# Editing a nanobody against a PsbP C-terminal domain-containing protein

The target is a PsbP C-terminal domain-containing protein from a Cytophagia bacterium.

Target sequence: MKKLTTVFLIIISVLWSSQSFAQKLQSDEGNFSIEFPCTYQKESSEDEVQTTHKFTCDKDNVTFFLGYTVHETEIFGHSDLAQVSVDSFLETVGGEMVSQEEWKILKNPGLKSVMTINDGAVLINYRVVLVDQNQYQLVVLAAKEDFDEKAAEKFFKSFKLEK

Starting nanobody, numbered sequentially along the chain: QVQLQESGGGLVQPGGSLRLSCAASGDISGIKIVGWYRQAPGHQRELVAVKYVGATPKYTESVKGRFTISRDNARKMVYLQMNSLKPEDTAVYYCNAVEVLAAGGLVENTHYWGQGTQVTVSS

A model of the two together, with the target as the first chain:
Amino acid sequence: MKKLTTVFLIIISVLWSSQSFAQKLQSDEGNFSIEFPCTYQKESSEDEVQTTHKFTCDKDNVTFFLGYTVHETEIFGHSDLAQVSVDSFLETVGGEMVSQEEWKILKNPGLKSVMTINDGAVLINYRVVLVDQNQYQLVVLAAKEDFDEKAAEKFFKSFKLEK
Amino acid sequence: QVQLQESGGGLVQPGGSLRLSCAASGDISGIKIVGWYRQAPGHQRELVAVKYVGATPKYTESVKGRFTISRDNARKMVYLQMNSLKPEDTAVYYCNAVEVLAAGGLVENTHYWGQGTQVTVSS
């Protein structure tokens, strides 16, 4: 009961308000498209060096996230930034790495990872890719017994970079 | 919250050296990226050096071999050793630290900046 992380508890409390129909996201600003399995909620933030957009939906006790950040100042070391993102996600959630491997889309450097938290009670698929000045993050997260591998695969495969 | 304070700027002749220091205060446990930027009059701020946790530093081409970024977590310090200085290196130099952590289901980056320190290289 108290074994859920703050992130997991927040996500679970949102599930009862989830939408039930798939929604395509076409982002001209972000140069990508993706299909969410449910109606997503959007949140955006901006500071002097970056703009971040976050999209979230919950279906059948599975949570789906897409975030993209537009870096306004030049960034170096795209592969290093991808690795820092994975490592910082893992550290923050207090998880265990199950697997990590290269995730290239149109030769852009990226990582795909599978993590667990709470002694394997929660499964997380976290992906990140850097394209020029854009950083994309895709997350599928659920309790292990609720994790839907086919829905996760469909979500990730629907992500397409435009151009 | 993290606060940054630069020091070590000044006037130096071509071929000389300076060491910039950046003192951080607050909780730095989430700081995964440190960097130095510079801005010359009439120019945009540009990245000079960056250090990701676990990776070798990276530098803009014009300073490679002359500048070295380093980080001392025990002292909460970031340094930029600048050797073989040229008039083209004249700028205000800014320390940057980036907090990287998961919040709301995704990794979020929070940038902290110092106020800048002037470096002037003149004959």

All structures and effects on binding described here are computed, not measured.

## 1. Val50Tyr and Ala102Asn

This mutant is predicted to be strongly damaging compared with its parent, the starting nanobody. In the parent, CDR2 Val50 rests against target Phe76, while CDR3 Ala102 meets target Phe89 and Thr92 and hydrogen-bonds to the latter through its backbone. The mutant cannot be placed reliably on the target. Either larger side chain might crowd its site, and neither edit is kept.

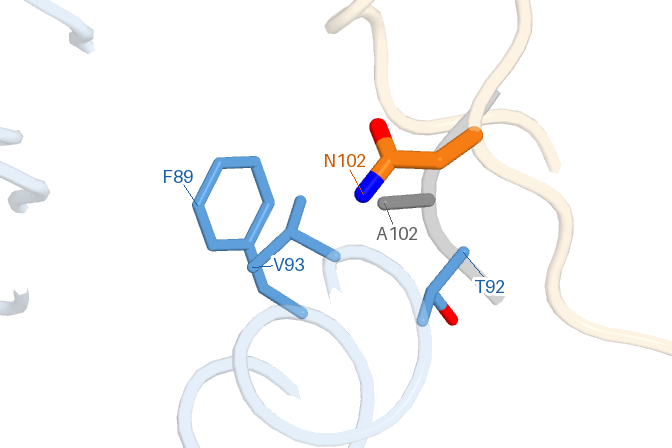
Ala102Asn beside target Phe89, Thr92 and Val93, with the old side chain gray, the new one orange and target residues blue. Here and below, any dashes link polar atoms that lie close in one sampled model; some don't hold up in repeat predictions, and the text doesn't count them.

## 2. Lys58Arg and Leu106Pro

The pair is predicted to be severely damaging. The parent's CDR2 Lys58 lies along target Phe76 and Gly77 and forms a salt bridge with Asp80. Its CDR3 Leu106 sits on target strand residues Lys54, Phe65 and Gln137. No dependable binding arrangement emerges for the mutant. Arginine preserves the charge, so proline's restriction of the loop backbone is the more tempting explanation, though unproven. The parent stays.

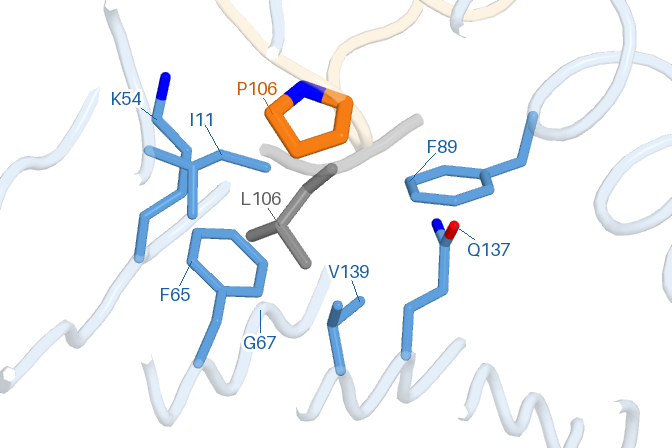
Leu106Pro near target Lys54, Phe65 and Gln137.

## 3. Val53Asp and Leu106Ile

Together these edits are predicted to be advantageous. CDR2 position 53 only grazes target Val84, before and after. Ile106 keeps leucine's contacts with target Lys54 and Gln137 but trades Phe65 for Gly67, while binder Val107 loses target Tyr126. Isoleucine branches closer to the backbone and may fit this strand surface better, although Asp53 could also contribute. This mutant becomes the parent.

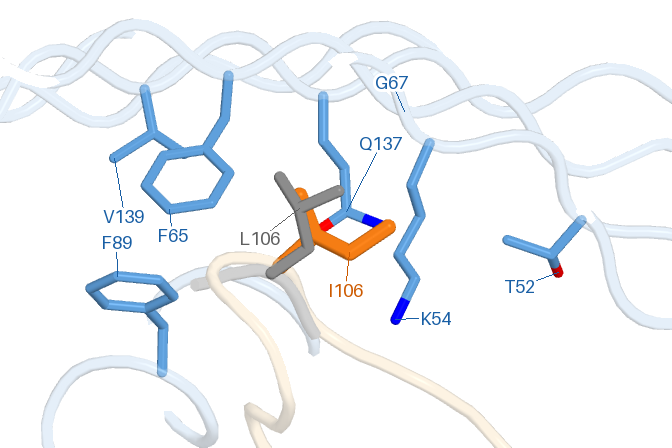
Leu106Ile among target Lys54, Phe65, Gly67 and Gln137.

## 4. Tyr59Val and Gly105Ser

This combination is predicted to be damaging. CDR2 position 59 stays at the fringe of target Phe76. In CDR3, Gly105 skims target Phe65, Phe89 and Val139, whereas serine presses against Phe65, and binder Val107 gains target Ser88. The added contacts do not explain the setback. The loop may need glycine's flexibility, or Tyr59 may support the nanobody's own structure. Both edits are dropped.

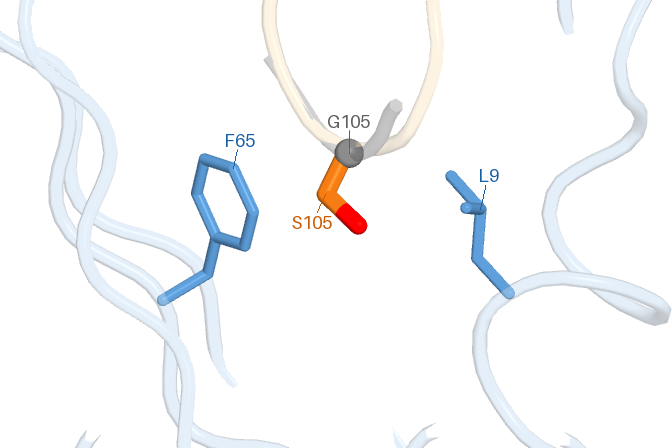
Gly105Ser beside target Leu9 and Phe65.

## 5. Tyr52Phe and Tyr59His

Replacing both tyrosines is predicted to be damaging. The parent's CDR2 Tyr52 covers target Gly77 and helix residues Asp80, Leu81 and Val84, and hydrogen-bonds to the backbone of Phe76. Phenylalanine keeps the helix contacts and touches Phe76, but has no hydroxyl to make that bond. His59 remains as peripheral as tyrosine was. The missing bond is a plausible cause, and the parent is retained.

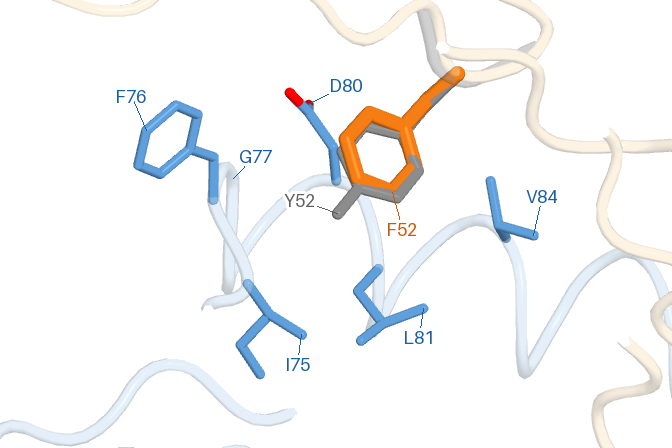
Tyr52Phe with target Phe76, Gly77, Asp80, Leu81 and Val84.

## 6. Ala103Tyr and Ile106His

These CDR3 edits are predicted to be damaging. Ala103 brushes target Lys54, but the much larger tyrosine finds no lasting partner. His106 touches target Lys54 and Phe65, giving up isoleucine's contacts with Gly67 and Gln137. A flat, polar ring may suit this site less well than a branched aliphatic group. Neither edit is carried forward.

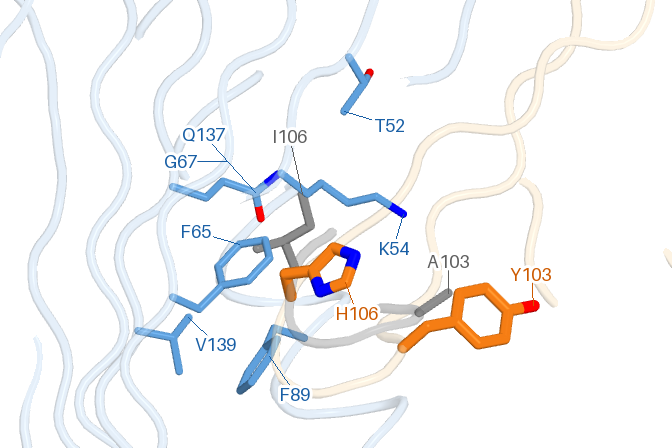
Ile106His and Ala103Tyr near target Lys54, Phe65, Gly67 and Gln137.

## 7. Tyr52Thr and Glu108Thr

The double threonine mutant is predicted to be highly damaging. Thr52 reaches only target Val84, losing the hydrogen bond and the rest of tyrosine's footprint. In CDR3, Thr108 cannot replace glutamate's salt bridge to target Lys54. Framework residues Tyr37 and Thr60 also let go of target Thr73 and Phe76, respectively. Losses at separate anchoring sites probably add up, and the parent stands.

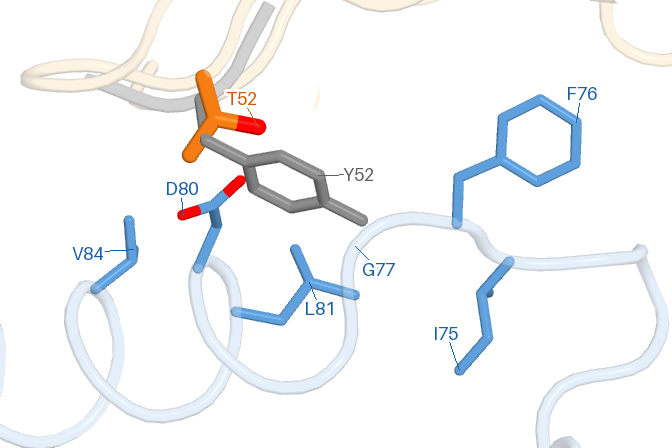
Tyr52Thr near target Phe76, Asp80, Leu81 and Val84.

## 8. Tyr52Asn and Gly104Gln

This mutant is predicted to be strongly damaging. Its complex is too uncertain for contacts to be read. Asparagine can form hydrogen bonds but lacks the reach and broad ring that Tyr52 lays over the target helix. Glutamine adds bulk where CDR3 Gly104 lightly touches target Lys54 and Phe65. Their separate effects are unknown, and both are discarded.

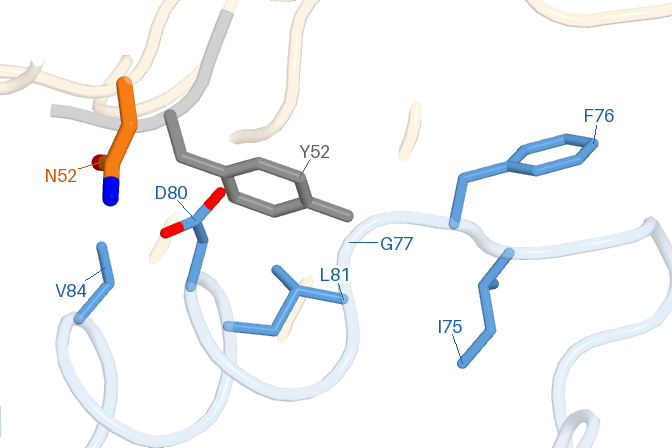
Tyr52Asn near target Phe76, Gly77, Asp80 and Val84.

## 9. Leu101Ala and Asn109Ile

The two CDR3 edits are predicted to be very damaging. Leu101 has only a glancing contact with target Thr92, and alanine is similarly loose against Ser88 and Thr92. Ile109 preserves asparagine's backbone hydrogen bond to target Gln50 and adds contact with His71. These contacts do not account for so large a loss, which might instead involve the loop's own shape. The parent is unchanged.

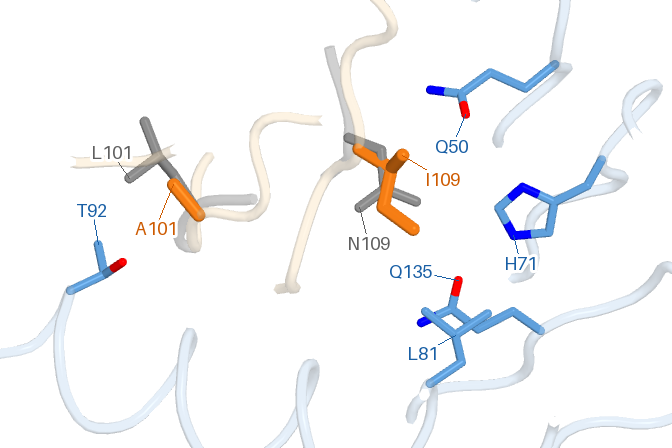
Asn109Ile and Leu101Ala with target Gln50, His71 and Thr92.

## 10. Tyr52Lys and Gly105Phe

This pairing is predicted to be severely damaging. Lys52 retains only target Val84, while Phe105 spreads across target Thr63, Phe65, Val139 and Leu141. The nanobody shifts: its Lys32 loses a salt bridge to target Glu91, its Tyr37 moves from Thr73 to Phe76, and its Arg45 replaces Leu47 against Phe76. The new hydrophobic contacts apparently cannot make up for the disrupted ones. Neither edit is kept.

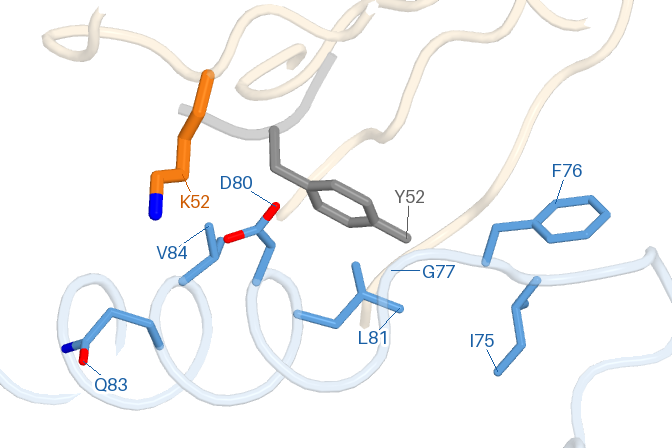
Tyr52Lys near target Phe76, Asp80, Leu81 and Val84.

## 11. Leu101Ile and Gly104Asn

This mutant is predicted to be advantageous. Ile101 settles against target Thr92, which leucine only grazes. Asn104 makes a backbone hydrogen bond to target Lys54, where glycine has only a faint contact. The pair may seat CDR3 more firmly between the target's helix and strands, though neither edit can be credited alone. Both enter the new parent.

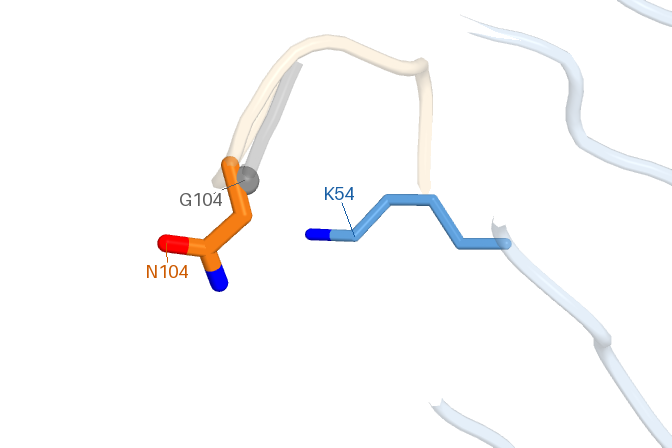
Gly104Asn beside target Lys54.

## 12. Tyr52Phe and Ile106Gly

Together the edits are predicted to be strongly damaging. Phe52 again keeps the helix contacts but forfeits the hydrogen bond to target Phe76. Gly106 loses isoleucine's hold on target Lys54, Gly67 and Gln137, merely skimming Phe65, Phe89 and Gln137, although binder Glu108 lies more closely against Lys54. The setback exceeds that of mutant 5, suggesting that emptying position 106 is costly, but the parents and accompanying edits differ. The parent stays.

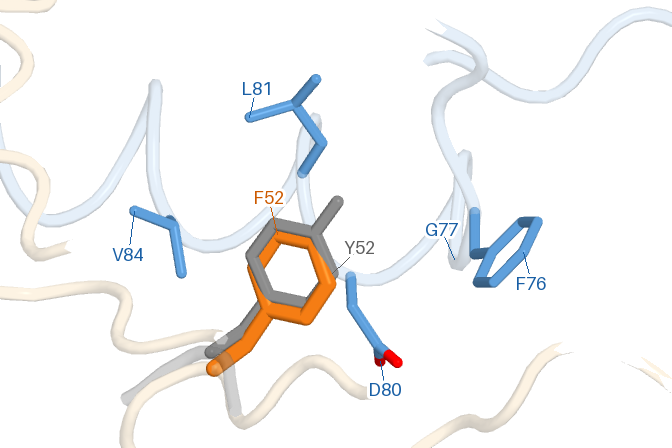
Tyr52Phe with target Phe76, Gly77, Asp80, Leu81 and Val84.

## 13. Val50Leu and Asp53Thr

These CDR2 edits are predicted to be damaging. Despite being larger, Leu50 makes poorer contact with target Phe76 than valine does, while position 53 remains marginal to Val84. Binder Ile33 loses target Val84 and binder Lys58 loses Gly77. A new backbone hydrogen bond from binder Val100 to target Ser88, and contact between binder Trp113 and target Thr73, evidently do not compensate. Valine's compact shape may matter here. Both edits are dropped.

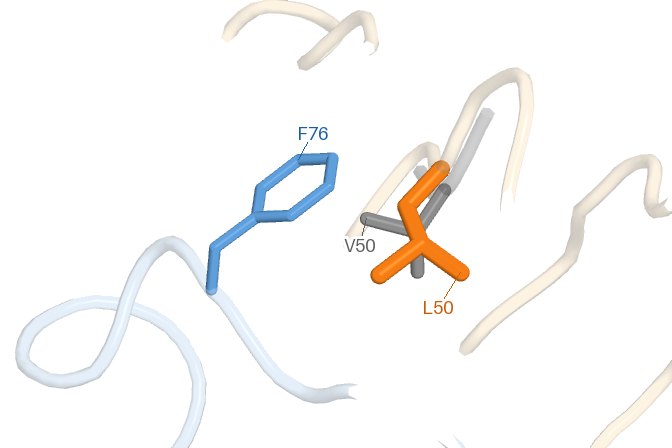
Val50Leu beside target Phe76.

## 14. Gly30Asn and Val107Ala

This mutant is predicted to be advantageous. CDR1 Asn30 just reaches target Thr92, where glycine has no persistent contact. CDR3 Ala107 gives up target Phe89 but keeps Ser85 and the backbone hydrogen bond to Gln137.

Nearby, binder His111 gains contact and a hydrogen bond with target Gln50, and Glu108 leans against target Lys54. Binder Val100 loses target Val84, and Ala102 no longer nestles against Thr92. The smaller residue at 107 may let the loop settle toward the strands, although Asn30's share is unknown. This becomes the parent.

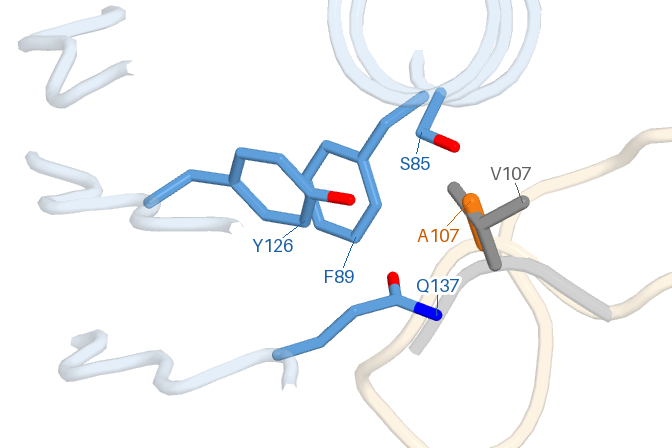
Val107Ala among target Ser85, Phe89, Tyr126 and Gln137.

## 15. Ala55Pro and Glu108Asp

The combination is predicted to be damaging. CDR2 Pro55 touches target Asp80 just as alanine does. Asp108 preserves the salt bridge to target Lys54 but loses the close side-by-side contact of the longer glutamate. Length may therefore matter as well as charge, though proline could also strain CDR2. The parent is retained.

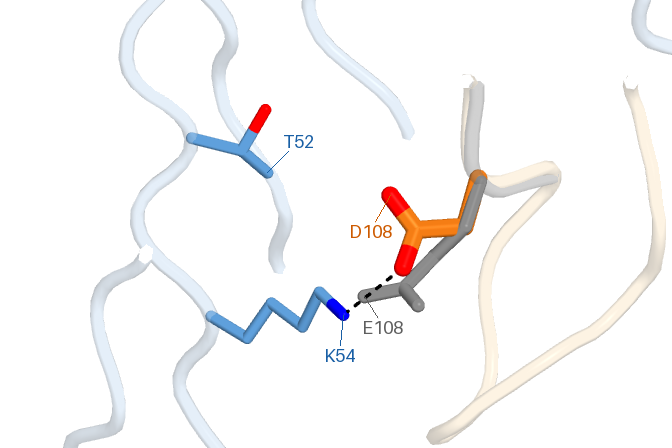
Glu108Asp near target Thr52 and Lys54.

## 16. Ile33Leu and Lys58Asn

This mutant is predicted to be damaging. CDR1 Ile33 rests on target Val84, whereas leucine, with the same atoms differently branched, loses hold of it. The shorter, neutral Asn58 still meets target Phe76 but gives up Gly77 and the salt bridge to Asp80. Both edits loosen contact with the same helix, which probably explains the result. Neither is kept.

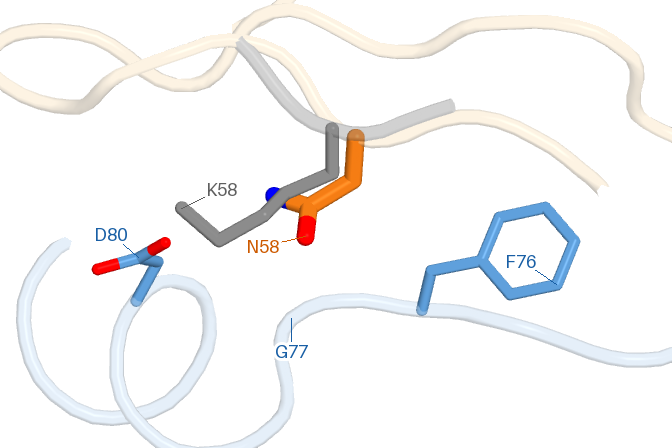
Lys58Asn with target Phe76, Gly77 and Asp80.

## 17. Tyr52Trp and Ile101Leu

These edits are predicted to be highly damaging. Trp52 covers target Gly77, Asp80, Leu81 and Val84 but lacks tyrosine's hydrogen bond to Phe76. Binder Ala55 and Lys58 both lose their interactions with target Asp80, perhaps because the larger ring displaces them. Restoring Leu101 weakens the contact with target Thr92. The parent stands.

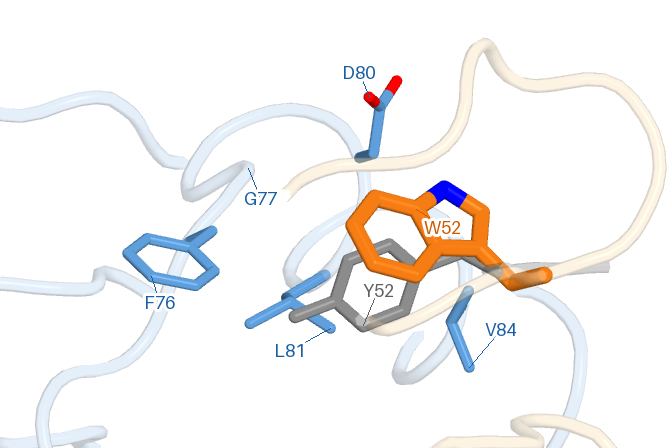
Tyr52Trp with target Phe76, Gly77, Asp80, Leu81 and Val84.

## 18. Ala102Met and Gly105Ile

This CDR3 pair is predicted to be strongly damaging. Met102 keeps alanine's contact with target Phe89 and its backbone bond to Thr92, and adds side-chain contacts with Val7, Thr92 and Val93. Ile105 presses on target Ile10, Phe65 and Val139. However, binder Ile101 loses target Thr92, Ile106 moves from Gly67 to Phe65, and Ala107 loses Ser85. The added bulk seems to unseat neighboring residues, and both edits are discarded.

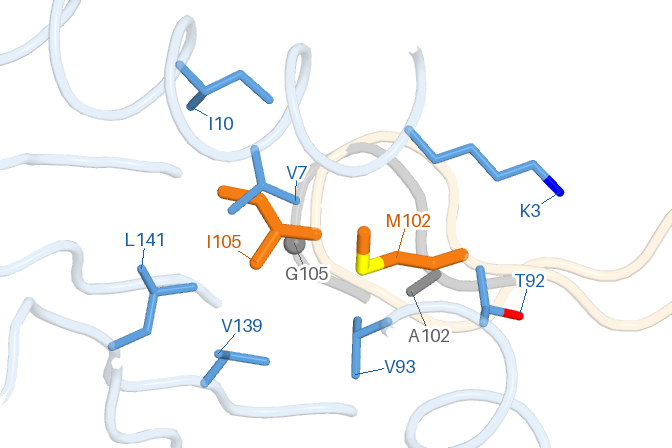
Ala102Met and Gly105Ile near target Val7, Ile10, Thr92, Val93 and Val139.

## The final design

Mutant 14 is the best overall and is predicted to bind far better than the starting nanobody, with a confidently modelled interface. It carries Gly30Asn, Val53Asp, Leu101Ile, Gly104Asn, Leu106Ile and Val107Ala.

Final sequence: QVQLQESGGGLVQPGGSLRLSCAASGDISNIKIVGWYRQAPGHQRELVAVKYDGATPKYTESVKGRFTISRDNARKMVYLQMNSLKPEDTAVYYCNAVEVIAANGIAENTHYWGQGTQVTVSS

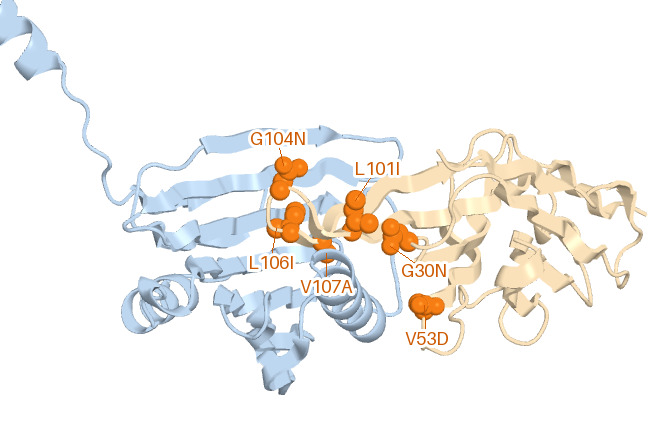
The final complex, with the target pale blue, the binder pale orange and side chains that differ from the start as orange spheres.

## What this target wants from a binder

Because edits come in pairs, preferences at individual positions are inferences.

Around target Phe76 and the adjoining helix, the predictions favor tyrosine at binder position 52, with a ring to cover the helix and a hydroxyl to reach the loop backbone. Every mutant replacing it is predicted to be damaging. Binder Val50, Leu47 and Thr60 surround Phe76, and Ile33 meets target Val84. Lysines at 58 and 32 pair with target Asp80 and Glu91.

In CDR3, the predictions favor isoleucine at 101 against target Thr92 and at 106 against Lys54, Gly67 and Gln137. Alanines suit 102 and 107, whose backbones bond to target Thr92 and Gln137. Glu108 offers both charge and length to target Lys54, while binder His111 bonds to Gln50 and joins Trp113 against Val49. Asn30, Asp53 and Asn104 accompany the gains but make no prominent contacts in the final model.

The predictions argue against enlarging binder Val50, Ala102 or Gly105, placing proline, glycine or histidine at 106, and shortening Lys58 or Glu108. Extra hydrophobic contact appears to be a poor trade when it disturbs the existing hydrogen bonds, salt bridges or close fit of CDR3.